A surface that mixes carboxylates with exposed aromatic and aliphatic side chains sets a binder two tasks: covering the nonpolar patches, and leaving the charges either hydrated or well paired. The target here, a DUF1980 domain-containing protein from Anaeromicropila herbilytica, presents such a surface to a three-helix minibinder of 72 residues. Every structure and binding outcome below is computed, not measured.

Target sequence: MDSATAESNSVEEEEQSTEEQSALEGLDKNKKTIKVSDDNFYEWLDELYSNTSKYEGYQIQMKGFVYKDSTVMKKNEFALARMLMSCCVADLVPCGPLCTYDKAIDLKKDHWIIITGILHKGEYEGEVEPQIEIKSIKNAMKPKDEYIYPSGY

Starting binder: NRKKLTKEERKEIREEVKSLLAELEQVLEQPNIDKAEARRLFREIIRLFQESGAYVNQFLILKNYRLFRKIQ

A model of the two together, with the target as the first chain:
Amino acid sequence: MDSATAESNSVEEEEQSTEEQSALEGLDKNKKTIKVSDDNFYEWLDELYSNTSKYEGYQIQMKGFVYKDSTVMKKNEFALARMLMSCCVADLVPCGPLCTYDKAIDLKKDHWIIITGILHKGEYEGEVEPQIEIKSIKNAMKPKDEYIYPSGY
Amino acid sequence: NRKKLTKEERKEIREEVKSLLAELEQVLEQPNIDKAEARRLFREIIRLFQESGAYVNQFLILKNYRLFRKIQ
């Protein structure tokens, strides 16, 4: 068993290639479920938009605020969003998946919620994107740090 | 207060953002990265999203932020 110690160091150099393979917390491939945390919301968004077909039919749980824009959304739609932050608040942009929900009209803009829903491969104006069919919603507290930052911040 | 955009106007914004992202990629590929120009392009893309009020393709928003981390 002396040769078993030689390969223990082989995994540290994978940092550059691991962002696609990163073990995103909250993924359960056996149950086909995803639980997104405050700390990995951006990373999960990036993964879902980059690999939309991979997660078809998964149950997902996410916390965000209700974002509505009637110019591009139907009355039964909203986005489960957070604000992307760069170096200053003047750069804030809402970001999050489109959700379908029969009672979406009853949701108040900017209120924080936790959704549980089913991920589907959808389309928005010719582009593939993840969309969520809402199964349940509960009220949530705004997280201590409500903004999301691109990876490595 | 946000202007309502037609489908064609949203497509035009999307194409402009794609063009700016291509410029940002070109800047980041230079041997000596002009960080000021990269930040200008990043901010211009953000301005287009904020000013138009369009809920443009989320993939483009996420790509803009991913590229920006390369200059941080």
């Amino acid at each position: 068993m002396d040769s078993a110690t030689a390969e223990s160091n082989s995994v540290e150099e994978e940092e550059q290639s691991t962002e696609e393979q990163s073990a995103l917390e909250g993924l359960d491939k056996n149950k086909k479920t995803i639980k997104v945390s405050d700390d990995n919301f951006y990373e999960w968004l990036d993964e879902l938009y980059s690999n939309t077909s991979k997660y078809e039919g998964y149950q997902i749980q996410m916390k965000g605020f209700v974002y509505k824009d009637s110019t591009v959304m139907k009355k039964n739609e909203f986005a489960l969003a957070r604000m992307l932050m760069s170096c200053c608040v003047a750069d804030l942009v809402p970001c999050g998946p489109l959700c379908t929900y029969d009672k979406a009209i009853d949701l108040k803009k900017d209120h924080w919620i936790i959704i549980t829903g089913i991920l589907h491969k959808g389309e928005y104006e010719g582009e593939v994107e993840p969309q969520i069919e809402i199964k349940s919603i509960k009220n949530a507290m705004k997280p201590k740090d409500e903004y999301i930052y691109p990876s490595g911040y | 207060n946000r202007k309502k955009l037609t489908k064609e106007e949203r497509k035009e914004i999307r194409e402009e953002v794609k063009s700016l992202l291509a410029e940002l990629e070109q800047v980041l590929e230079q041997p000596n990265i002009d960080k000021a120009e990269a930040r200008r392009l990043f901010r211009e893309i953000i301005r287009l999203f904020q000013e138009s009020g369009a809920y443009v393709n989320q993939f483009l928003i996420l790509k803009n932020y991913r590229l920006f981390r390369k200059i941080q």

Each candidate is made from the baseline, the best design so far, and compared with it. Edited residues always belong to the binder, and the partners they contact belong to the target.

## Candidate 1: Lys7→Tyr + Gln72→Phe

Lys7 in helix 1 grazes target Glu125, while the terminal Gln72 rests against target Tyr153. The candidate is predicted to bind more weakly. The new rings meet Glu125 and Cys87, but the pose shifts, and binder Tyr65 and Arg66 lose target Leu84 and Asp46. The new packing apparently fails to repay those losses.

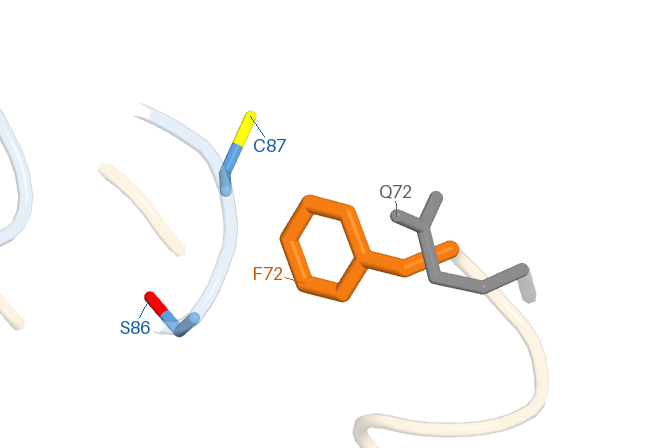
Gln72→Phe near target Ser86 and Cys87, with the old binder laid onto the new pose (old side chain gray, new orange, target residues blue). Here and below, any dashes link polar atoms that lie close in one sampled model; the text counts only contacts that most of the models share.

## Candidate 2: Ile46→Lys + Gln50→Arg

Both helix 2 residues lie against target Asp91, and Gln50 hydrogen-bonds to the backbone of target Ala90 and Leu92. The modelled interface deteriorates. Both replacements form salt bridges with Asp91, but the backbone bonds disappear. Charged groups are costly to dehydrate, so ion pairs may be a poor exchange here.

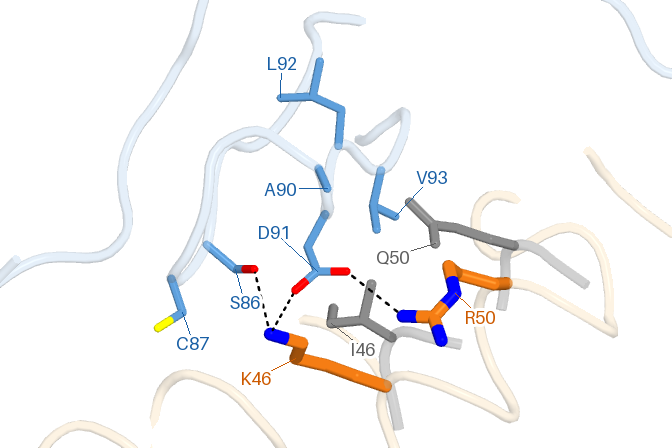
Ile46→Lys + Gln50→Arg beside target Ala90, Asp91 and Leu92.

## Candidate 3: Tyr55→Asp + Arg66→Thr

Loop residue Tyr55 covers target Met73 and Ala79, and Arg66 in helix 3 pairs with target Asp46. This candidate comes out far behind in the prediction, with no reliable placement. A carboxylate facing nonpolar surface could be responsible, as could the lost salt bridge.

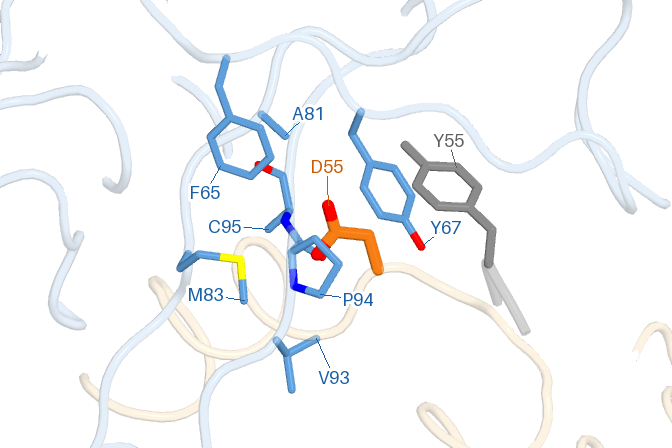
Tyr55→Asp laid onto the earlier pose, near target Tyr67, Ala81 and Pro94.

## Candidate 4: Arg43→Lys + Asn57→Arg + Leu62→Ile

Arg43 pairs with target Asp91, Asn57 has no steady partner, and Leu62 in helix 3 nestles among target Tyr42, Leu45 and Tyr49. The combination underperforms in silico. Arg57 gains a salt bridge to target Glu129, but Lys43 leaves Asp91 and Ile62 only brushes Tyr42. Isoleucine branches closer to the backbone, which may spoil the fit.

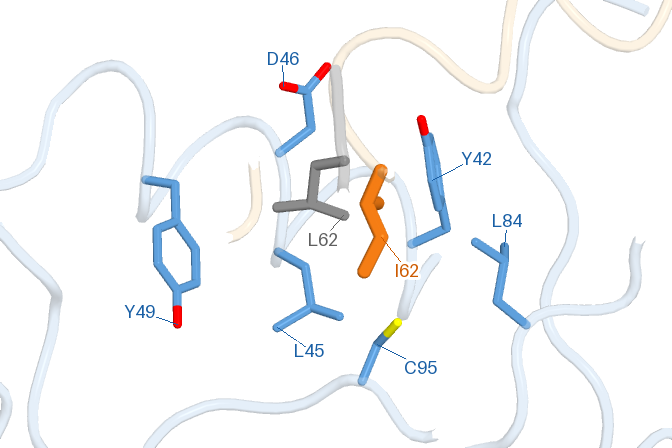
Leu62→Ile near target Tyr42, Leu45 and Tyr49.

## Candidate 5: Arg14→Asp + Arg69→Asp

Arg14 in helix 1 forms a salt bridge with target Glu125, and Arg69 in helix 3 hydrogen-bonds to target Ser151. Predicted binding is much weaker, and the geometry is uncertain. Reversing both charges probably creates repulsion from this acidic target, though their effects cannot be separated.

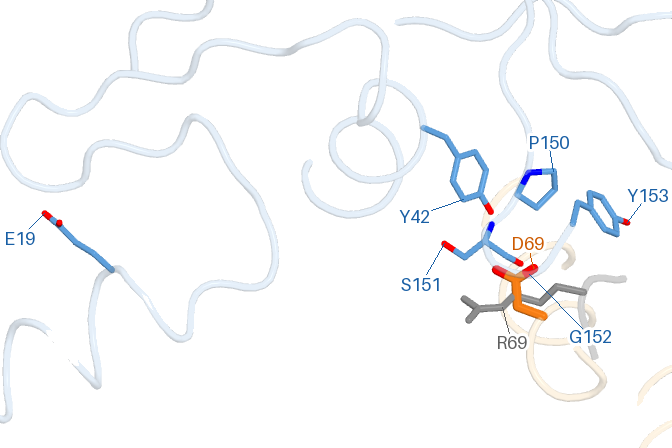
Arg69→Asp near target Pro150, Ser151 and Tyr153.

## Candidate 6: Arg2→Pro + Val56→Ile

Arg2 hydrogen-bonds to target Tyr67 and pairs with target Asp69, whereas Val56 makes no lasting contact. The prediction is essentially unchanged, so the baseline stays. Pro2 gives up those interactions and Ile56 merely skims target Tyr124, suggesting that the N-terminal salt bridge is dispensable.

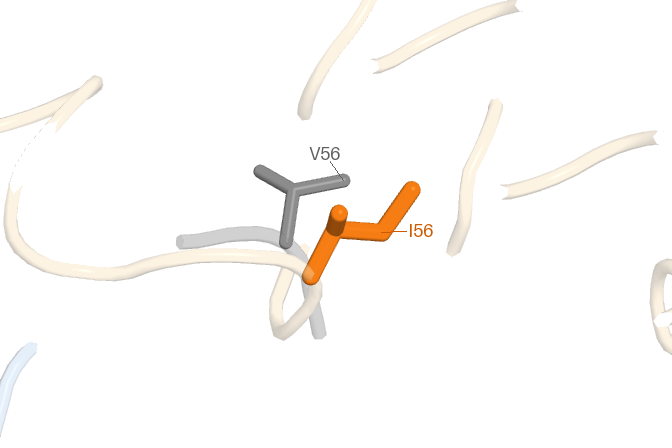
Val56→Ile, with no target residue close enough to draw.

## Candidate 7: Lys18→Glu + Phe68→Leu

Lys18 in helix 1 pairs with target Glu127, and Phe68 lightly touches target Tyr153. The candidate comes out about level in the prediction and is not kept. Glu18 now sits near a like charge, and Leu68 has no steady partner. Water may screen the repulsion at position 18.

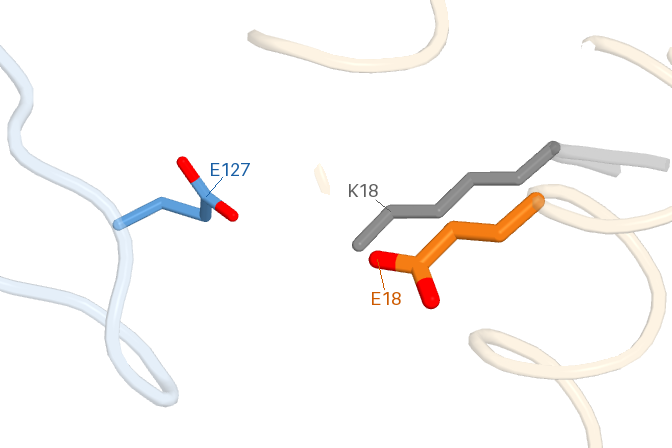
Lys18→Glu beside target Glu127.

## Candidate 8: Arg14→Lys + Gln58→Val

Arg14 pairs with target Glu125, while Gln58 in helix 3 contacts target Tyr49 and Cys95 and hydrogen-bonds to the Gly96 backbone. Modelled binding holds steady, and the baseline remains. Lysine preserves the salt bridge and valine the packing. The backbone bond may matter little, or new contacts from binder Arg10 to target Asp69 and Thr71 may compensate.

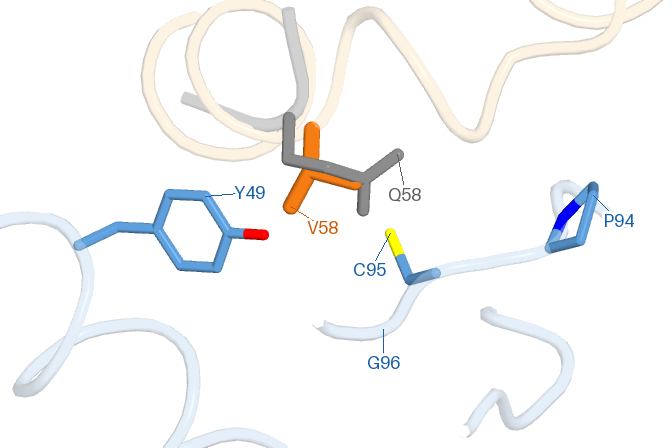
Gln58→Val near target Tyr49, Cys95 and Gly96.

## Candidate 9: Tyr55→Ser + Tyr65→Met + Phe68→Gln

Tyr55 lies on target Met73 and Ala79, and Phe68 grazes Tyr153. Tyr65 in helix 3 sits among target Tyr42, Leu84 and Pro150 and hydrogen-bonds to the Asp91 backbone. The candidate is predicted to bind more weakly. No dependable pose emerges, so lost packing surface is only a plausible explanation.

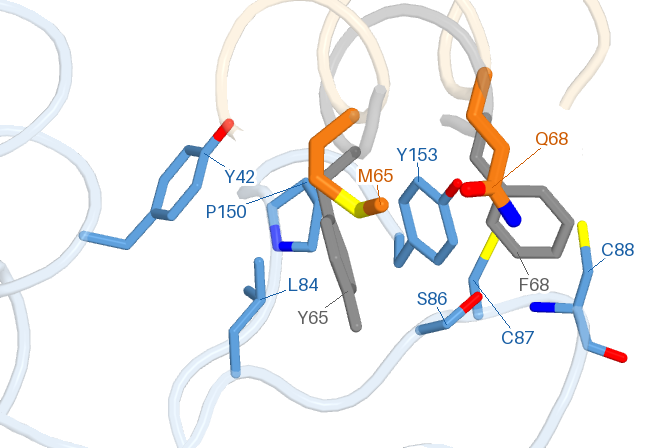
Tyr65→Met + Phe68→Gln near target Tyr42, Leu84, Pro150 and Tyr153.

## Candidate 10: Ile46→Phe + Tyr65→Trp

Ile46 leans on target Asp91, and Tyr65 occupies the patch formed by target Tyr42, Leu84 and Pro150. The pair underperforms severely in silico and cannot be placed with confidence. Both replacements are bulkier, so crowding at either position is a likely cause.

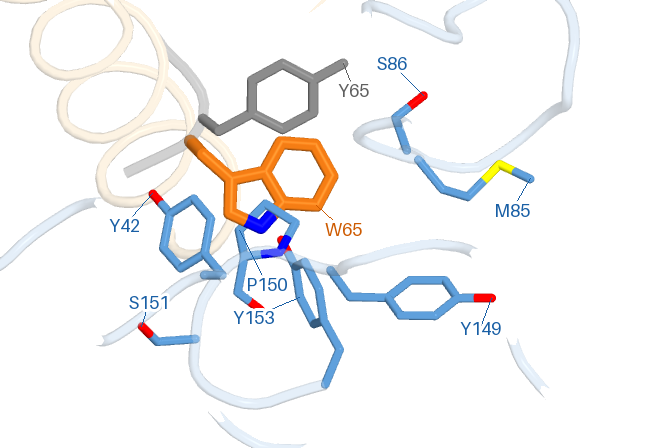
Tyr65→Trp laid onto the earlier pose, near target Tyr42, Ser86 and Pro150.

## Candidate 11: Asn1→Pro + Ala54→Met + Phe59→Asn

Loop residues Asn1 and Ala54 lack steady partners, and Phe59 in helix 3 skims target Tyr49 and Ser50. The modelled interface improves, and all three edits enter the baseline. Asn59 packs against Tyr49 and hydrogen-bonds to the backbone of target Val128. Met54 brushes target Tyr67, Asp69, Thr71 and Val72, while Pro1 stays free. The new hydrogen bond and methionine's longer reach may both contribute.

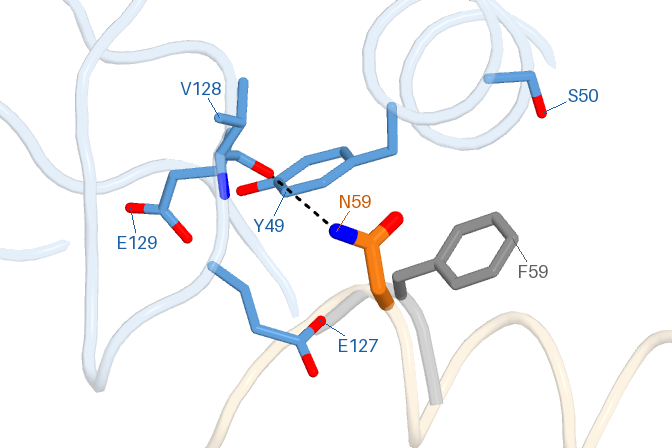
Phe59→Asn near target Tyr49, Ser50 and Val128.

## Candidate 12: Asn57→Ser + Arg69→Leu

In the new baseline, Asn57 rests on target Tyr124 and bonds to its backbone, while Arg69 only grazes target Ser151. Predicted binding is about the same, and neither edit is kept. Ser57 retains only glancing contacts and Leu69 has no steady one, suggesting that neither original side chain is essential.

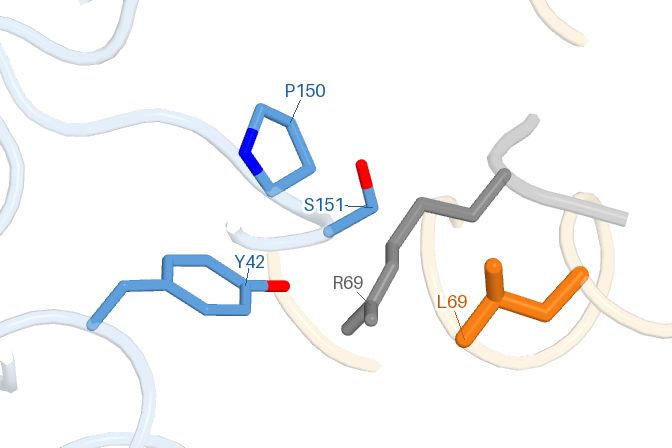
Arg69→Leu near target Tyr42, Pro150 and Ser151.

## Candidate 13: Lys18→Arg + Arg39→Tyr + Arg69→Ile

Lys18 pairs with target Glu127, Arg39 in helix 2 has no regular partner, and Arg69 skims target Ser151. This candidate comes out ahead in the prediction and becomes the baseline. Arg18 keeps the salt bridge, Tyr39 remains unengaged, and Ile69 settles against target Pro150. Leucine made no such contact, so shape may matter, although the gain belongs to the edits jointly.

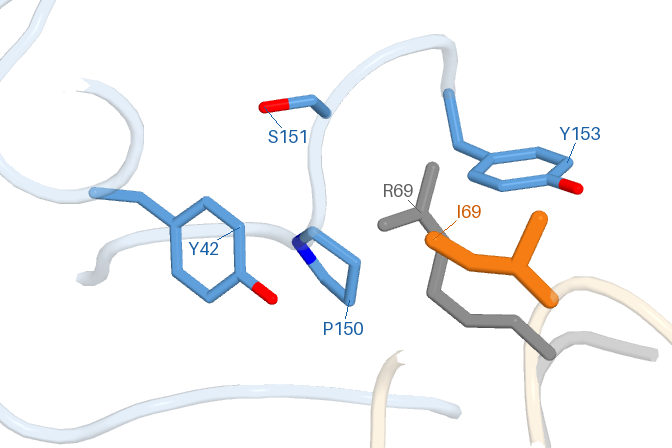
Arg69→Ile beside target Pro150 and Ser151.

## Candidate 14: Lys4→Asp + Leu5→Phe

Neither residue of the N-terminal loop steadily contacts the target in this baseline. The modelled interface deteriorates. Asp4 just reaches target Thr71, Phe5 finds no partner, and binder Tyr55 loses its backbone hydrogen bond to target Asp69. The cost may therefore be indirect, arising in the loop between helices 2 and 3.

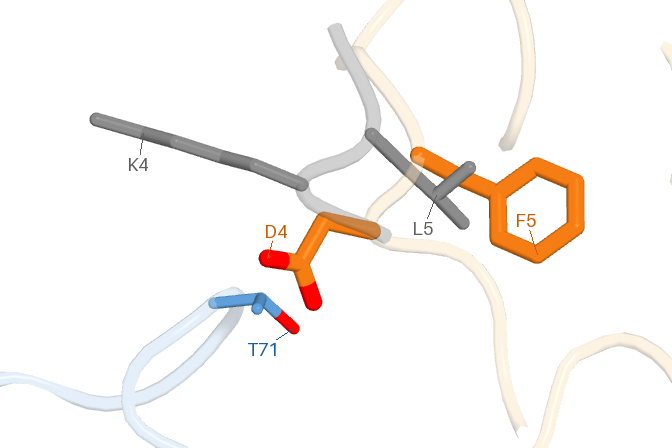
Lys4→Asp + Leu5→Phe near target Thr71.

## Candidate 15: Tyr55→Gln + Phe68→Tyr

Tyr55 by now packs broadly, against target Tyr67, Met73, Leu98 and Tyr124 among others, whereas Phe68 has no stable contact. The candidate outperforms the baseline in silico, and both edits are carried forward. Gln55 lies against target Thr71 and keeps a backbone hydrogen bond to Tyr124. Tyr68 covers target Ser86 and Pro150, and binder Met54 settles onto Tyr67. These gains plausibly outweigh the lost ring, so even a well-connected residue can be replaceable.

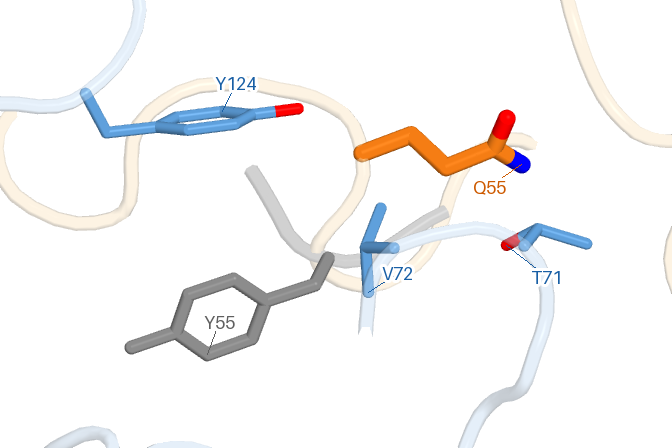
Tyr55→Gln near target Thr71, Val72 and Tyr124, with the old binder laid onto the new pose.

## Candidate 16: Phe42→Met + Arg43→Phe + Leu62→Phe

Phe42 rests on target Ser86, Arg43 brushes Cys87 and Asp91, and Leu62 fits against Leu45, Tyr49 and Cys95. The candidate is predicted to bind far more weakly, with no trustworthy pose. A rigid ring may not fit where leucine does, but the helix 2 edits could also be responsible.

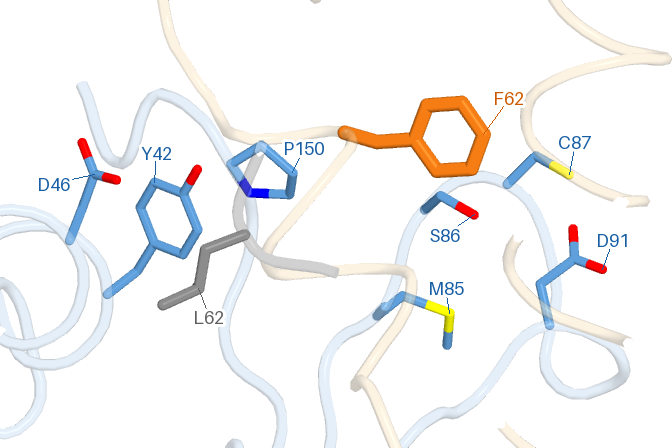
Leu62→Phe laid onto the earlier pose, near target Tyr42, Asp46 and Met85.

## Candidate 17: Arg2→Ile + Arg10→Asn

Arg2 and Arg10 form salt bridges with target Asp69 and Glu125, respectively. The pair of edits comes out behind in the prediction. Ile2 contacts target Tyr67, Asn10 scarcely reaches Val72, and the ion pairs vanish. Since removing Arg2 was tolerated earlier, Arg10 is the likelier source of the loss.

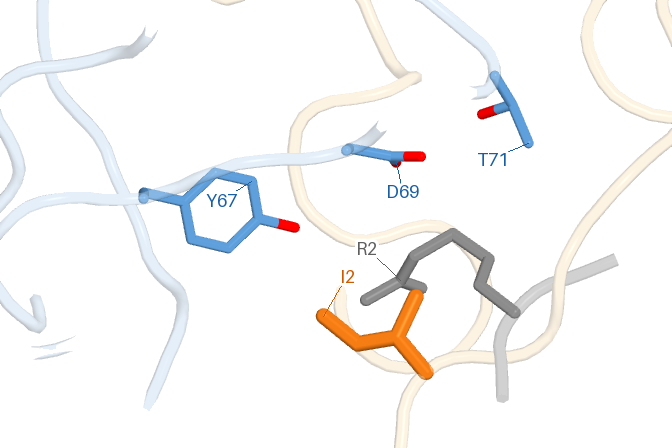
Arg2→Ile near target Tyr67, Asp69 and Thr71.

## Candidate 18: Leu62→Ala + Arg66→Gln

Leu62 contacts target Leu45, Tyr49 and Cys95, while Arg66 pairs with Asp46 and hydrogen-bonds to Ser50. The modelled interface deteriorates sharply. Ala62 hardly reaches the target, and Gln66 offers Asp46 only a neutral hydrogen bond. Lost nonpolar burial and lost charge pairing along the same target helix probably add up.

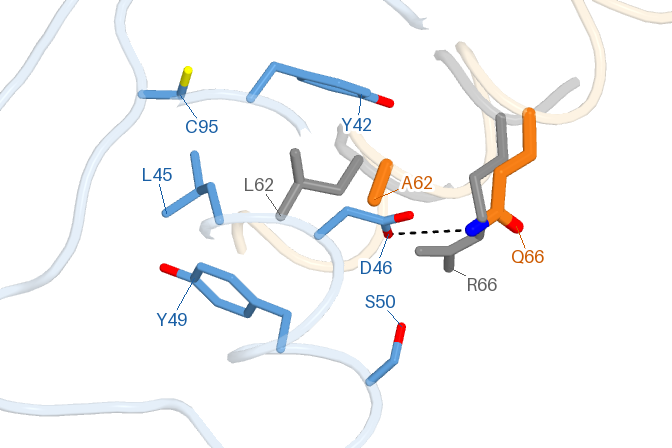
Leu62→Ala + Arg66→Gln facing target Leu45, Asp46, Tyr49 and Ser50.

## Candidate 19: Lys4→Asp + Leu5→Phe

Lys4 now lies against target Thr71, and Leu5 still has no steady partner. The candidate is predicted to bind more tightly, and both edits are kept. Asp4 hydrogen-bonds to Thr71 despite the nearby negative charge of target Asp69, and Phe5 grazes Thr71. Binder Arg10, Phe49 and Met54 gain contacts with target Val72, Val93 and Tyr67, respectively. The same edits fell behind before Tyr55→Gln + Phe68→Tyr, so their effect depends on context, perhaps through the altered loop around position 55.

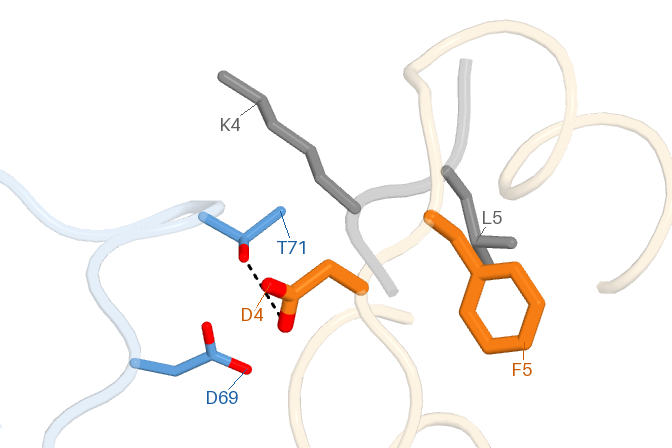
Lys4→Asp + Leu5→Phe near target Asp69 and Thr71.

## What the target wants

Candidate 19 is the best design overall and comes out far ahead of the start in the prediction, with a confidently modelled interface. It carries Asn1→Pro + Lys4→Asp + Leu5→Phe + Lys18→Arg + Arg39→Tyr + Ala54→Met + Tyr55→Gln + Phe59→Asn + Phe68→Tyr + Arg69→Ile.

Final binder: PRKDFTKEERKEIREEVRSLLAELEQVLEQPNIDKAEAYRLFREIIRLFQESGMQVNQNLILKNYRLYIKIQ

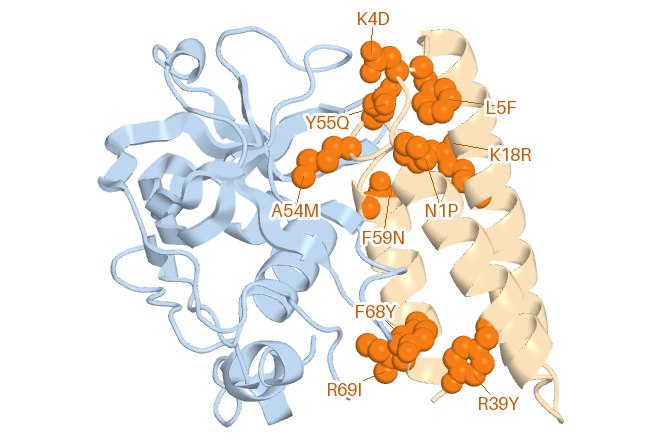
The final complex, with the target pale blue, the binder pale orange and side chains that differ from the start as orange spheres.

Because edits always came in groups, the preferences of single positions are inferences. The predictions favor a closely fitted helix 3: leucine at 62 against target Leu45, Tyr49 and Cys95, with tyrosines at 65 and 68 and isoleucine at 69 around target Pro150. On helix 2, they favor isoleucine at 46 and glutamine at 50, which bonds to the target backbone. In the connecting loop, methionine at 54 supplies nonpolar packing beside a neutral, polar glutamine at 55.

Around this core, the predictions favor positive side chains at binder positions 10 and 14 for target Glu125, at 43 for Asp91 and at 66 for Asp46, while the charges at 2 and 18 appear optional. They disfavor designs that reshape positions 62 or 65, place aspartate at 14, 55 or 69, or trade the neutral contacts at 46 and 50 for extra salt bridges.